Researcher: The binder covers a helical face and the neighbouring strands and loops of a GreA/GreB family elongation factor from Glaciecola.

The target sequence is MQYKKNLIDHLILELEQAYQAALTEAKRAYSTSTDKANVAENKYDTLALEAAYLAEGQAKRAAQCLADLKATRTLEARDYSPGDAIAVGALIILEDEHEKSLSLFLAPVAGGLKFVVEERAIMVITPSSPLGRHLLGKFVDDEFEFTVGSRKKNYLISDIV

The starting binder is MKEIEKLAEKYLKKLEKLVEKNEPDEEEKKALKKIRENLLGEKLEESIKEFKKIFKERPEMDPKAGTWDDYYKVLLYLDIIAKLYKKYKKLKQ

Computed backbone of the complex, before any changes:
Amino acid sequence: MQYKKNLIDHLILELEQAYQAALTEAKRAYSTSTDKANVAENKYDTLALEAAYLAEGQAKRAAQCLADLKATRTLEARDYSPGDAIAVGALIILEDEHEKSLSLFLAPVAGGLKFVVEERAIMVITPSSPLGRHLLGKFVDDEFEFTVGSRKKNYLISDIV
Amino acid sequence: MKEIEKLAEKYLKKLEKLVEKNEPDEEEKKALKKIRENLLGEKLEESIKEFKKIFKERPEMDPKAGTWDDYYKVLLYLDIIAKLYKKYKKLKQ
Repeated sequence: MQYKKNLIDHLILELEQAYQAALTEAKRAYSTSTDKANVAENKYDTLALEAAYLAEGQAKRAAQCLADLKATRTLEARDYSPGDAIAVGALIILEDEHEKSLSLFLAPVAGGLKFVVEERAIMVITPSSPLGRHLLGKFVDDEFEFTVGSRKKNYLISDIV
Repeated sequence: MKEIEKLAEKYLKKLEKLVEKNEPDEEEKKALKKIRENLLGEKLEESIKEFKKIFKERPEMDPKAGTWDDYYKVLLYLDIIAKLYKKYKKLKQ
């Protein structure tokens, strides 16, 4: 319980920081893209072009981060009981064919985020990600083959917390 | 013209560094090399499309809910490179 609460708090912190960074960069890039200073035309045209492309991208990112943050703030740390199926909020331990383990947190957003909480390395996945779709609804001790592109891996779900 | 070339190289270097930071597999490495080989050339858009397809198949990639910052930046840099190519091509006509 406390570990998952700390994990969710860390995720919220990461998203808050990403939101503020994206918002700051969008504002900076927007200001640069609309500046019409009288200078050497090709150099300043290129800077304005770069700034316009960045402003558009960062504004979209900021909107995504805000939506992600709102979704994550409603996420509750769930206690998993034996026999519960994997759902959003689960911390999942997988073992591959080489007994190498992966710790995955199934969240509504932030797929691909990697961080360490209390010395455990965590990767975030979502219900819509390729791996998340395979995991949703599964149980401890389930095995499955996962294929992405030309990559094949066999996984055992060794724990759900 | 030379400024667009410098900017494309700038963002390709940013892309390469970011992809390497995020543990690329051999297919991603190969596709990224094609982007470098075709920078500002006629096969660039095809090369970018190929890389995006491979990159979006990452196990943790979520096409619907949101993409974490590094992965978003990979896609952003690819978009910038593609836009720079379109501008470059237009200026050569």

Modeller: The structures and binding outcomes here are all predictions, with no affinity measurements behind them.

Researcher: The first trial is A65R/W68V. The binder's loop residue Ala65 touches the target's Val109, while Trp68, in helix 4, rests against Leu15, Ala18 and Leu113. Does affinity stay intact?

Modeller: No, predicted affinity drops sharply, and no reliable pose emerges. Valine probably cannot fill tryptophan's hydrophobic site, though Arg65 may share the blame.

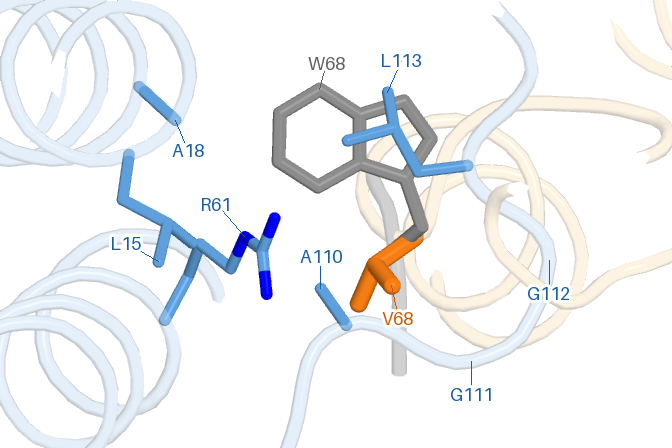
W68V on the earlier pose near Leu15, Ala18 and Leu113, with old side chains gray, new ones orange and target residues blue. These views use one predicted model apiece and draw its polar contacts as dashes; the text follows the consensus of the predictions, so the two can differ.

Researcher: In K10R/D25N, Lys10 and Asp25 start with salt bridges to the target's Glu50 and Arg151. Is binding expected to hold, rise or fall?

Modeller: It is likely to hold. Neither replacement makes a lasting contact, so these bridges seem dispensable. The starting design remains the current lead.

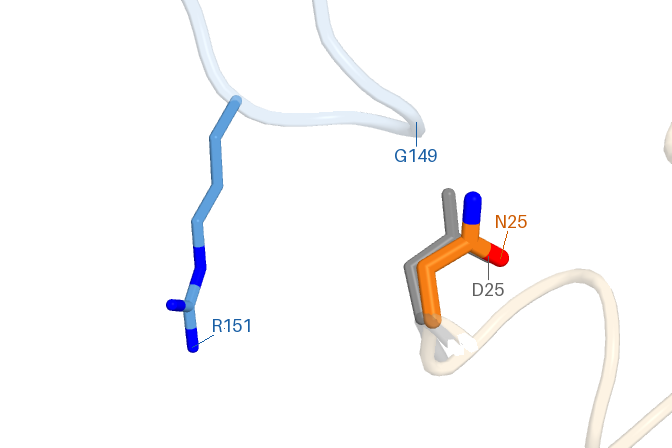
D25N near the target's Gly149 and Arg151.

Researcher: E57S/L84G changes Glu57, against the target's Val148, and Leu84, which grazes Leu49 and Tyr53. Is affinity enhanced?

Modeller: No, it is predicted to be greatly diminished, with no dependable pose. Glycine may destabilize helix 4, but neither mutation is isolated.

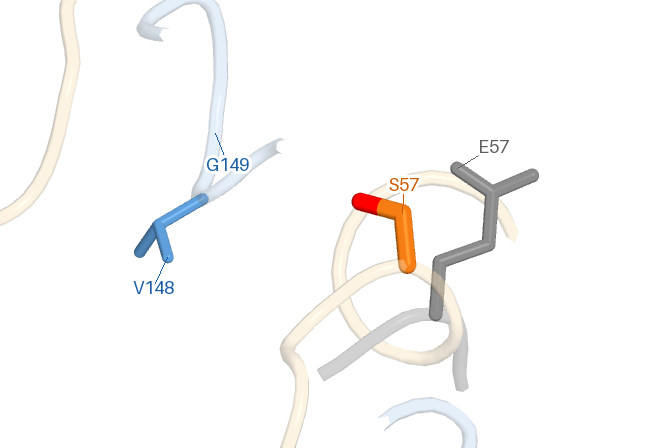
E57S near the target's Val148 and Gly149.

Researcher: D69E/Y72F alters two neighbours of the target's Arg61. Asp69 forms a salt bridge with it, and Tyr72 lies against it while hydrogen-bonding to Gly57's backbone. Does affinity survive?

Modeller: No, computed affinity falls steeply and the pose is uncertain. Either the longer acid or the missing hydroxyl could be responsible.

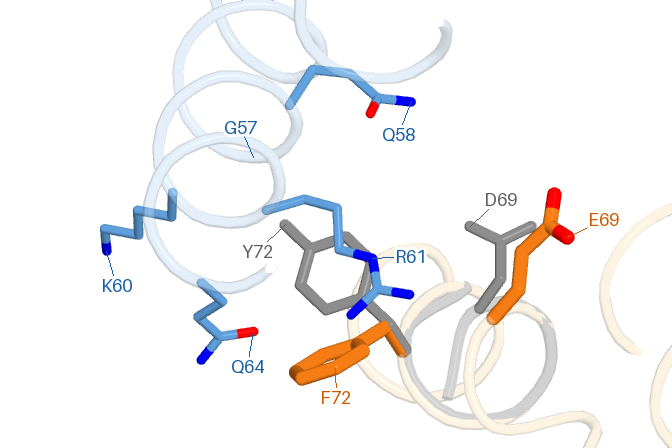
D69E/Y72F on the earlier pose near the target's Gly57 and Arg61.

Researcher: K83D replaces a lysine that lies on the target's Tyr53 and pairs with Glu56. Should binding hold, rise or fall?

Modeller: It is likely to fall. Asp83 still touches Tyr53, but the salt bridge is gone, and an acid probably sits poorly near Glu56.

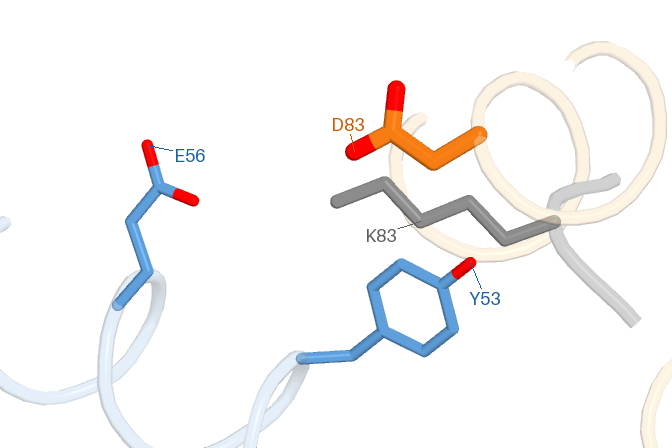
K83D near the target's Tyr53 and Glu56.

Researcher: A65F enlarges the alanine beside the target's Val109. Does it improve on the current lead?

Modeller: Yes, predicted affinity is enhanced, and this becomes the current lead. Phe65 has no consistent target contact, so the contacts leave the gain unexplained.

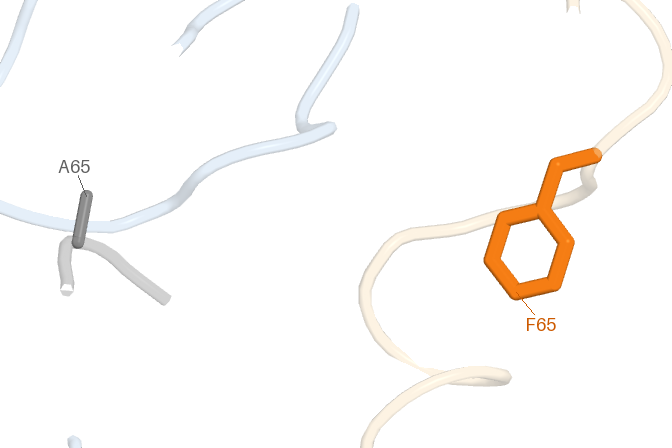
A65F, with the old binder on the new pose and no target residue close enough to draw.

Researcher: E3Q neutralizes a helix 1 glutamate touching the target's Thr46. Is affinity preserved?

Modeller: No, modelled affinity drops. Gln3 keeps that contact and even adds a hydrogen bond to Thr46, so the reason is unclear.

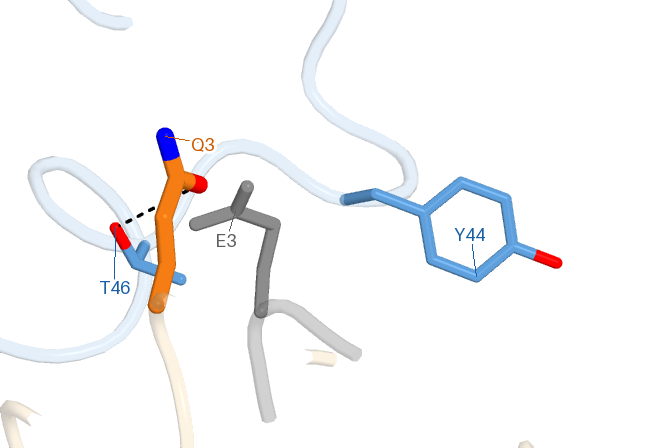
E3Q near the target's Tyr44 and Thr46.

Researcher: D69N removes the charge that pairs with the target's Arg61. Is that expected to keep, gain or lose binding?

Modeller: It is likely to keep it, though the current lead stays. Asn69 only brushes Arg61, suggesting that this salt bridge is optional.

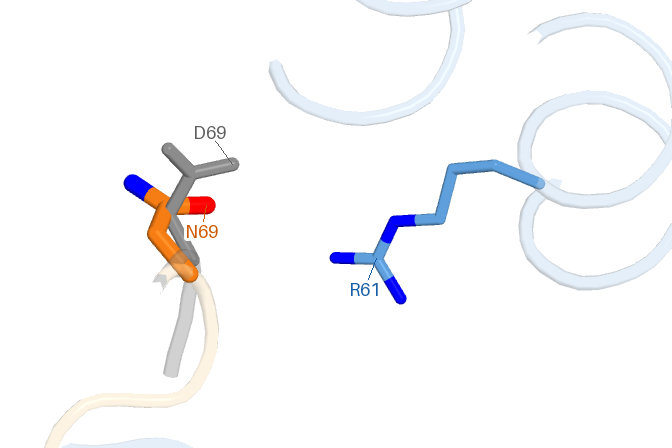
D69N near the target's Arg61.

Researcher: F65N/L84F changes Phe65, which lacks a regular partner, and Leu84, now against the target's Tyr53. Is binding stronger?

Modeller: No, it is predicted to be much weaker, without a credible pose. Asn65 may undo the earlier gain, or Phe84 may crowd Tyr53.

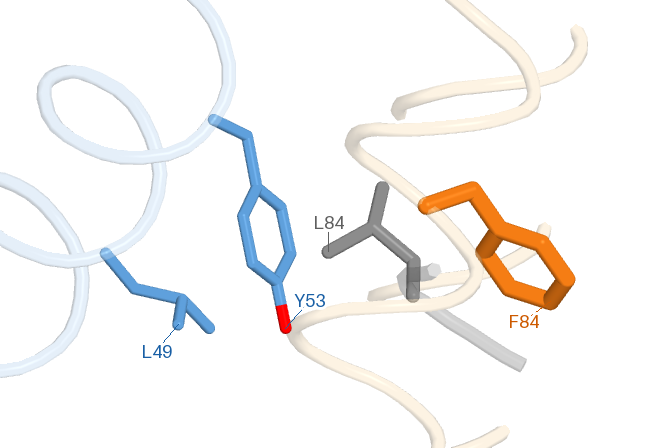
L84F on the earlier pose near the target's Leu49 and Tyr53.

Researcher: D69E alone lengthens the acid paired with the target's Arg61. Is affinity intact?

Modeller: No, predicted affinity plunges. The binder shifts, and Glu69 finds no stable partner. Since asparagine is tolerated, length seems to matter more than charge. This mutation could also account for the D69E/Y72F result.

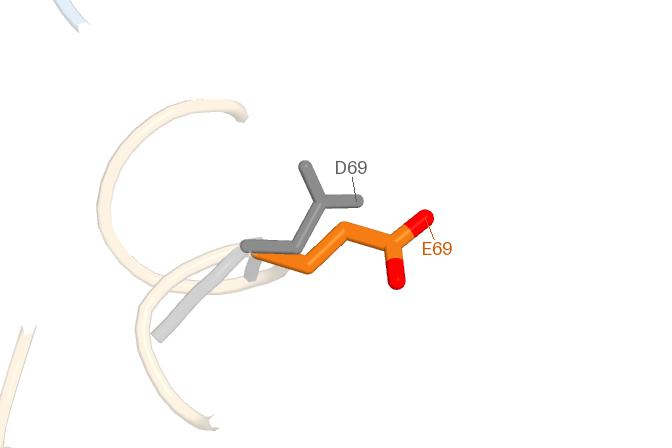
D69E, with the old binder on the new pose and no target residue close enough to draw.

Researcher: K83W puts an aromatic in place of the lysine contacting the target's Tyr53 and Glu56. What should happen to binding?

Modeller: It is likely to fall a long way. Trp83 reaches Leu49, Glu50 and Tyr53, but the salt bridge disappears and the pose moves. Together with K83D, this suggests the site prefers a flexible, positive side chain.

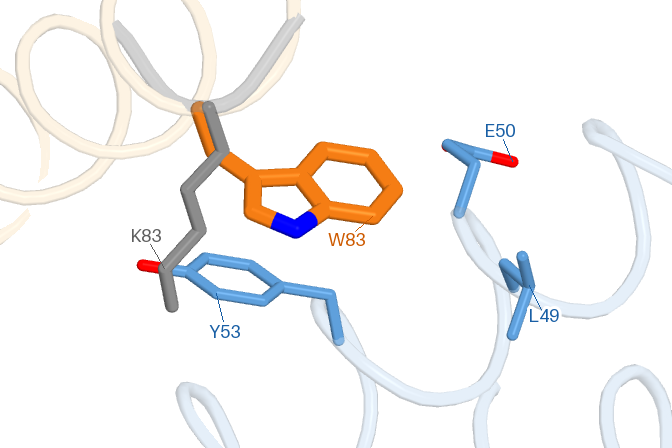
K83W near the target's Leu49, Glu50 and Tyr53, with the old binder on the new pose.

Researcher: P59Y/K87H changes Pro59 in helix 3, now without a lasting contact, and Lys87, which skims the target's Leu49 and Tyr53. Is affinity enhanced?

Modeller: Yes, computed affinity rises, and both mutations join Phe65 in the current lead. Tyr59 rests on the target's Gly112 and hydrogen-bonds to its backbone, while its own backbone bonds to Lys114. His87 sits against Leu49, and the binder's Met61 and Pro63 gain hydrophobic contacts. Replacing proline may let this segment settle against the target's strand, but either mutation could contribute.

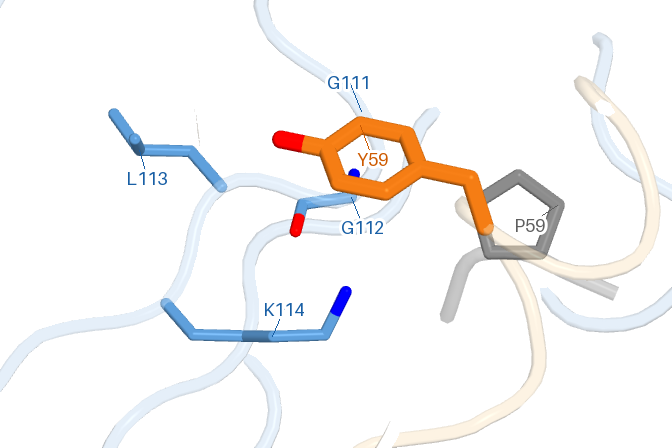
P59Y near the target's Gly112 and Lys114.

Researcher: E60D shortens a glutamate lying against the target's Gly111 and Ser129. Does affinity hold?

Modeller: No, predicted affinity drops. Asp60 retains only Ser129, and the binder's Tyr59 loses its bond to Lys114. Glutamate's length probably helps span the two target loops.

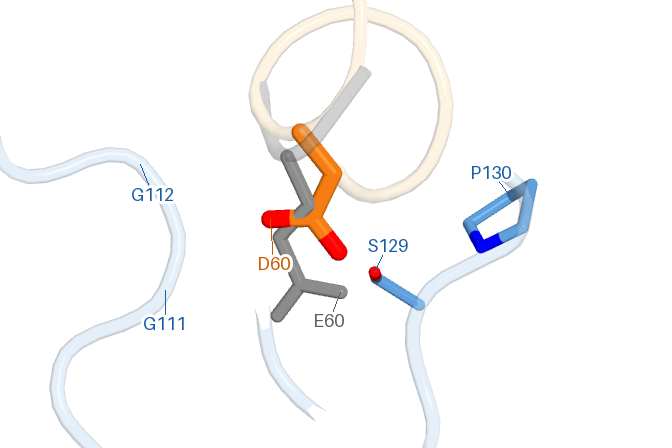
E60D near the target's Gly111 and Ser129.

Researcher: E60F/I80A changes that same glutamate and Ile80, which nestles against the target's Tyr53 and Leu54. Is a gain, a loss or no change expected?

Modeller: A large loss is likely. Phe60 touches Gly111 and Gly112 but leaves Ser129, and Ala80 scarcely reaches Tyr53. Lost hydrophobic packing is a plausible cause, though the mutations are not separated.

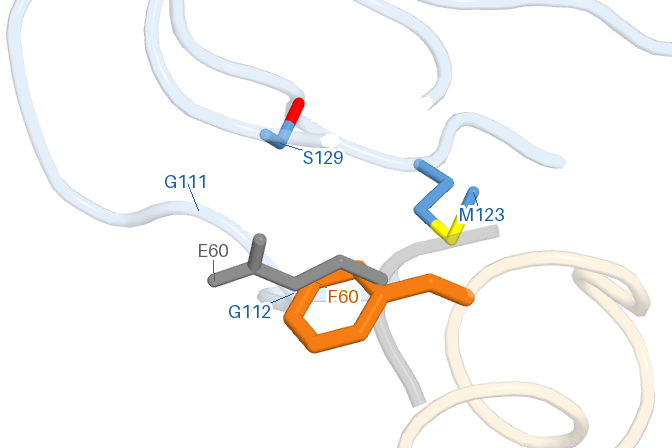
E60F near the target's Gly111, Gly112 and Ser129.

Researcher: In L7R/F65D, Leu7 starts against the target's Glu50, and Phe65's backbone now hydrogen-bonds to Lys114. Is affinity higher than the current lead's?

Modeller: No, it is predicted to be far lower. Arg7 forms a salt bridge with Glu50 and Asp65 with Lys114, but the binder's Tyr59 loses its bonds to Gly112 and Lys114. The new charge pairs apparently do not make up for the disrupted strand contacts.

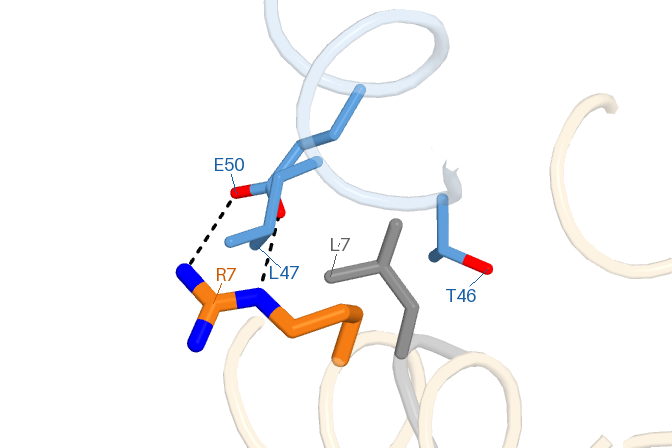
L7R near the target's Thr46, Leu47 and Glu50.

Researcher: L7F/F65Y puts aromatics at those same positions, by the target's Glu50 and Lys114. Is affinity intact?

Modeller: Yes, modelled affinity is about the same, and the current lead stands. Phe7 spreads across Thr46, Leu49 and Glu50, while Tyr65 keeps the backbone bond. Retaining a ring at 65 may preserve the loop's shape.

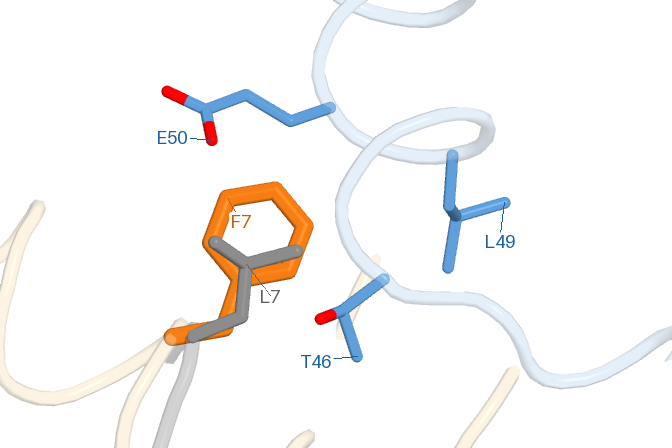
L7F near the target's Thr46, Leu49 and Glu50.

Researcher: E60D/Y72F changes Glu60, on the target's Gly111 and Ser129, and Tyr72, on Arg61. Should binding hold, rise or fall?

Modeller: It is likely to fall. Phe72 touches Gln58 and Arg61, while Asp60 again loses Gly111. E60D alone is already unfavorable, so the hydroxyl's role remains uncertain.

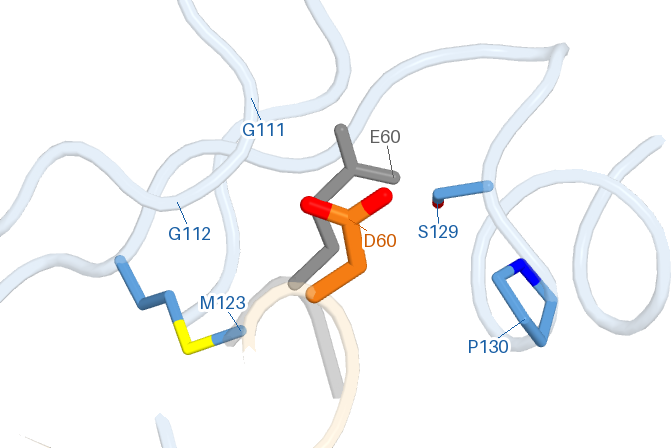
E60D near the target's Gly111 and Ser129.

Researcher: Which design is best overall?

Modeller: The one carrying P59Y/A65F/K87H. It is predicted to bind far better than the start, with a confidently modelled interface.

Its sequence is MKEIEKLAEKYLKKLEKLVEKNEPDEEEKKALKKIRENLLGEKLEESIKEFKKIFKERYEMDPKFGTWDDYYKVLLYLDIIAKLYKHYKKLKQ

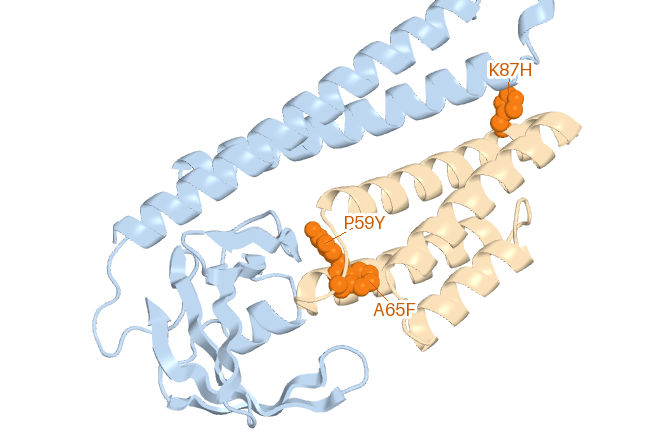
The final complex, with the target pale blue, the binder pale orange and side chains that differ from the start as orange spheres.

Researcher: What does this target want from a binder?

Modeller: The predictions favor hydrophobic packing from helix 4, with Trp68 against the target's Leu15, Ala18 and Leu113, and Ile80 and Leu84 on its Tyr53, although those positions change only in paired mutations. They also favor Lys83 opposite the target's Glu56, and a short aspartate or asparagine at 69 near its Arg61.

Along the target's Gly112 and Lys114, the favored binder has Tyr59 and an aromatic at 65, making hydrogen bonds through backbone atoms. Glu60 spans the neighbouring loops, while Glu3 and His87 meet the target's Thr46 and Leu49.

The predictions argue against lengthening 69, shortening 60, putting glutamine at 3, or placing an acid or a bulky ring at 83. An added salt bridge or hydrogen bond is no guarantee of better predicted binding.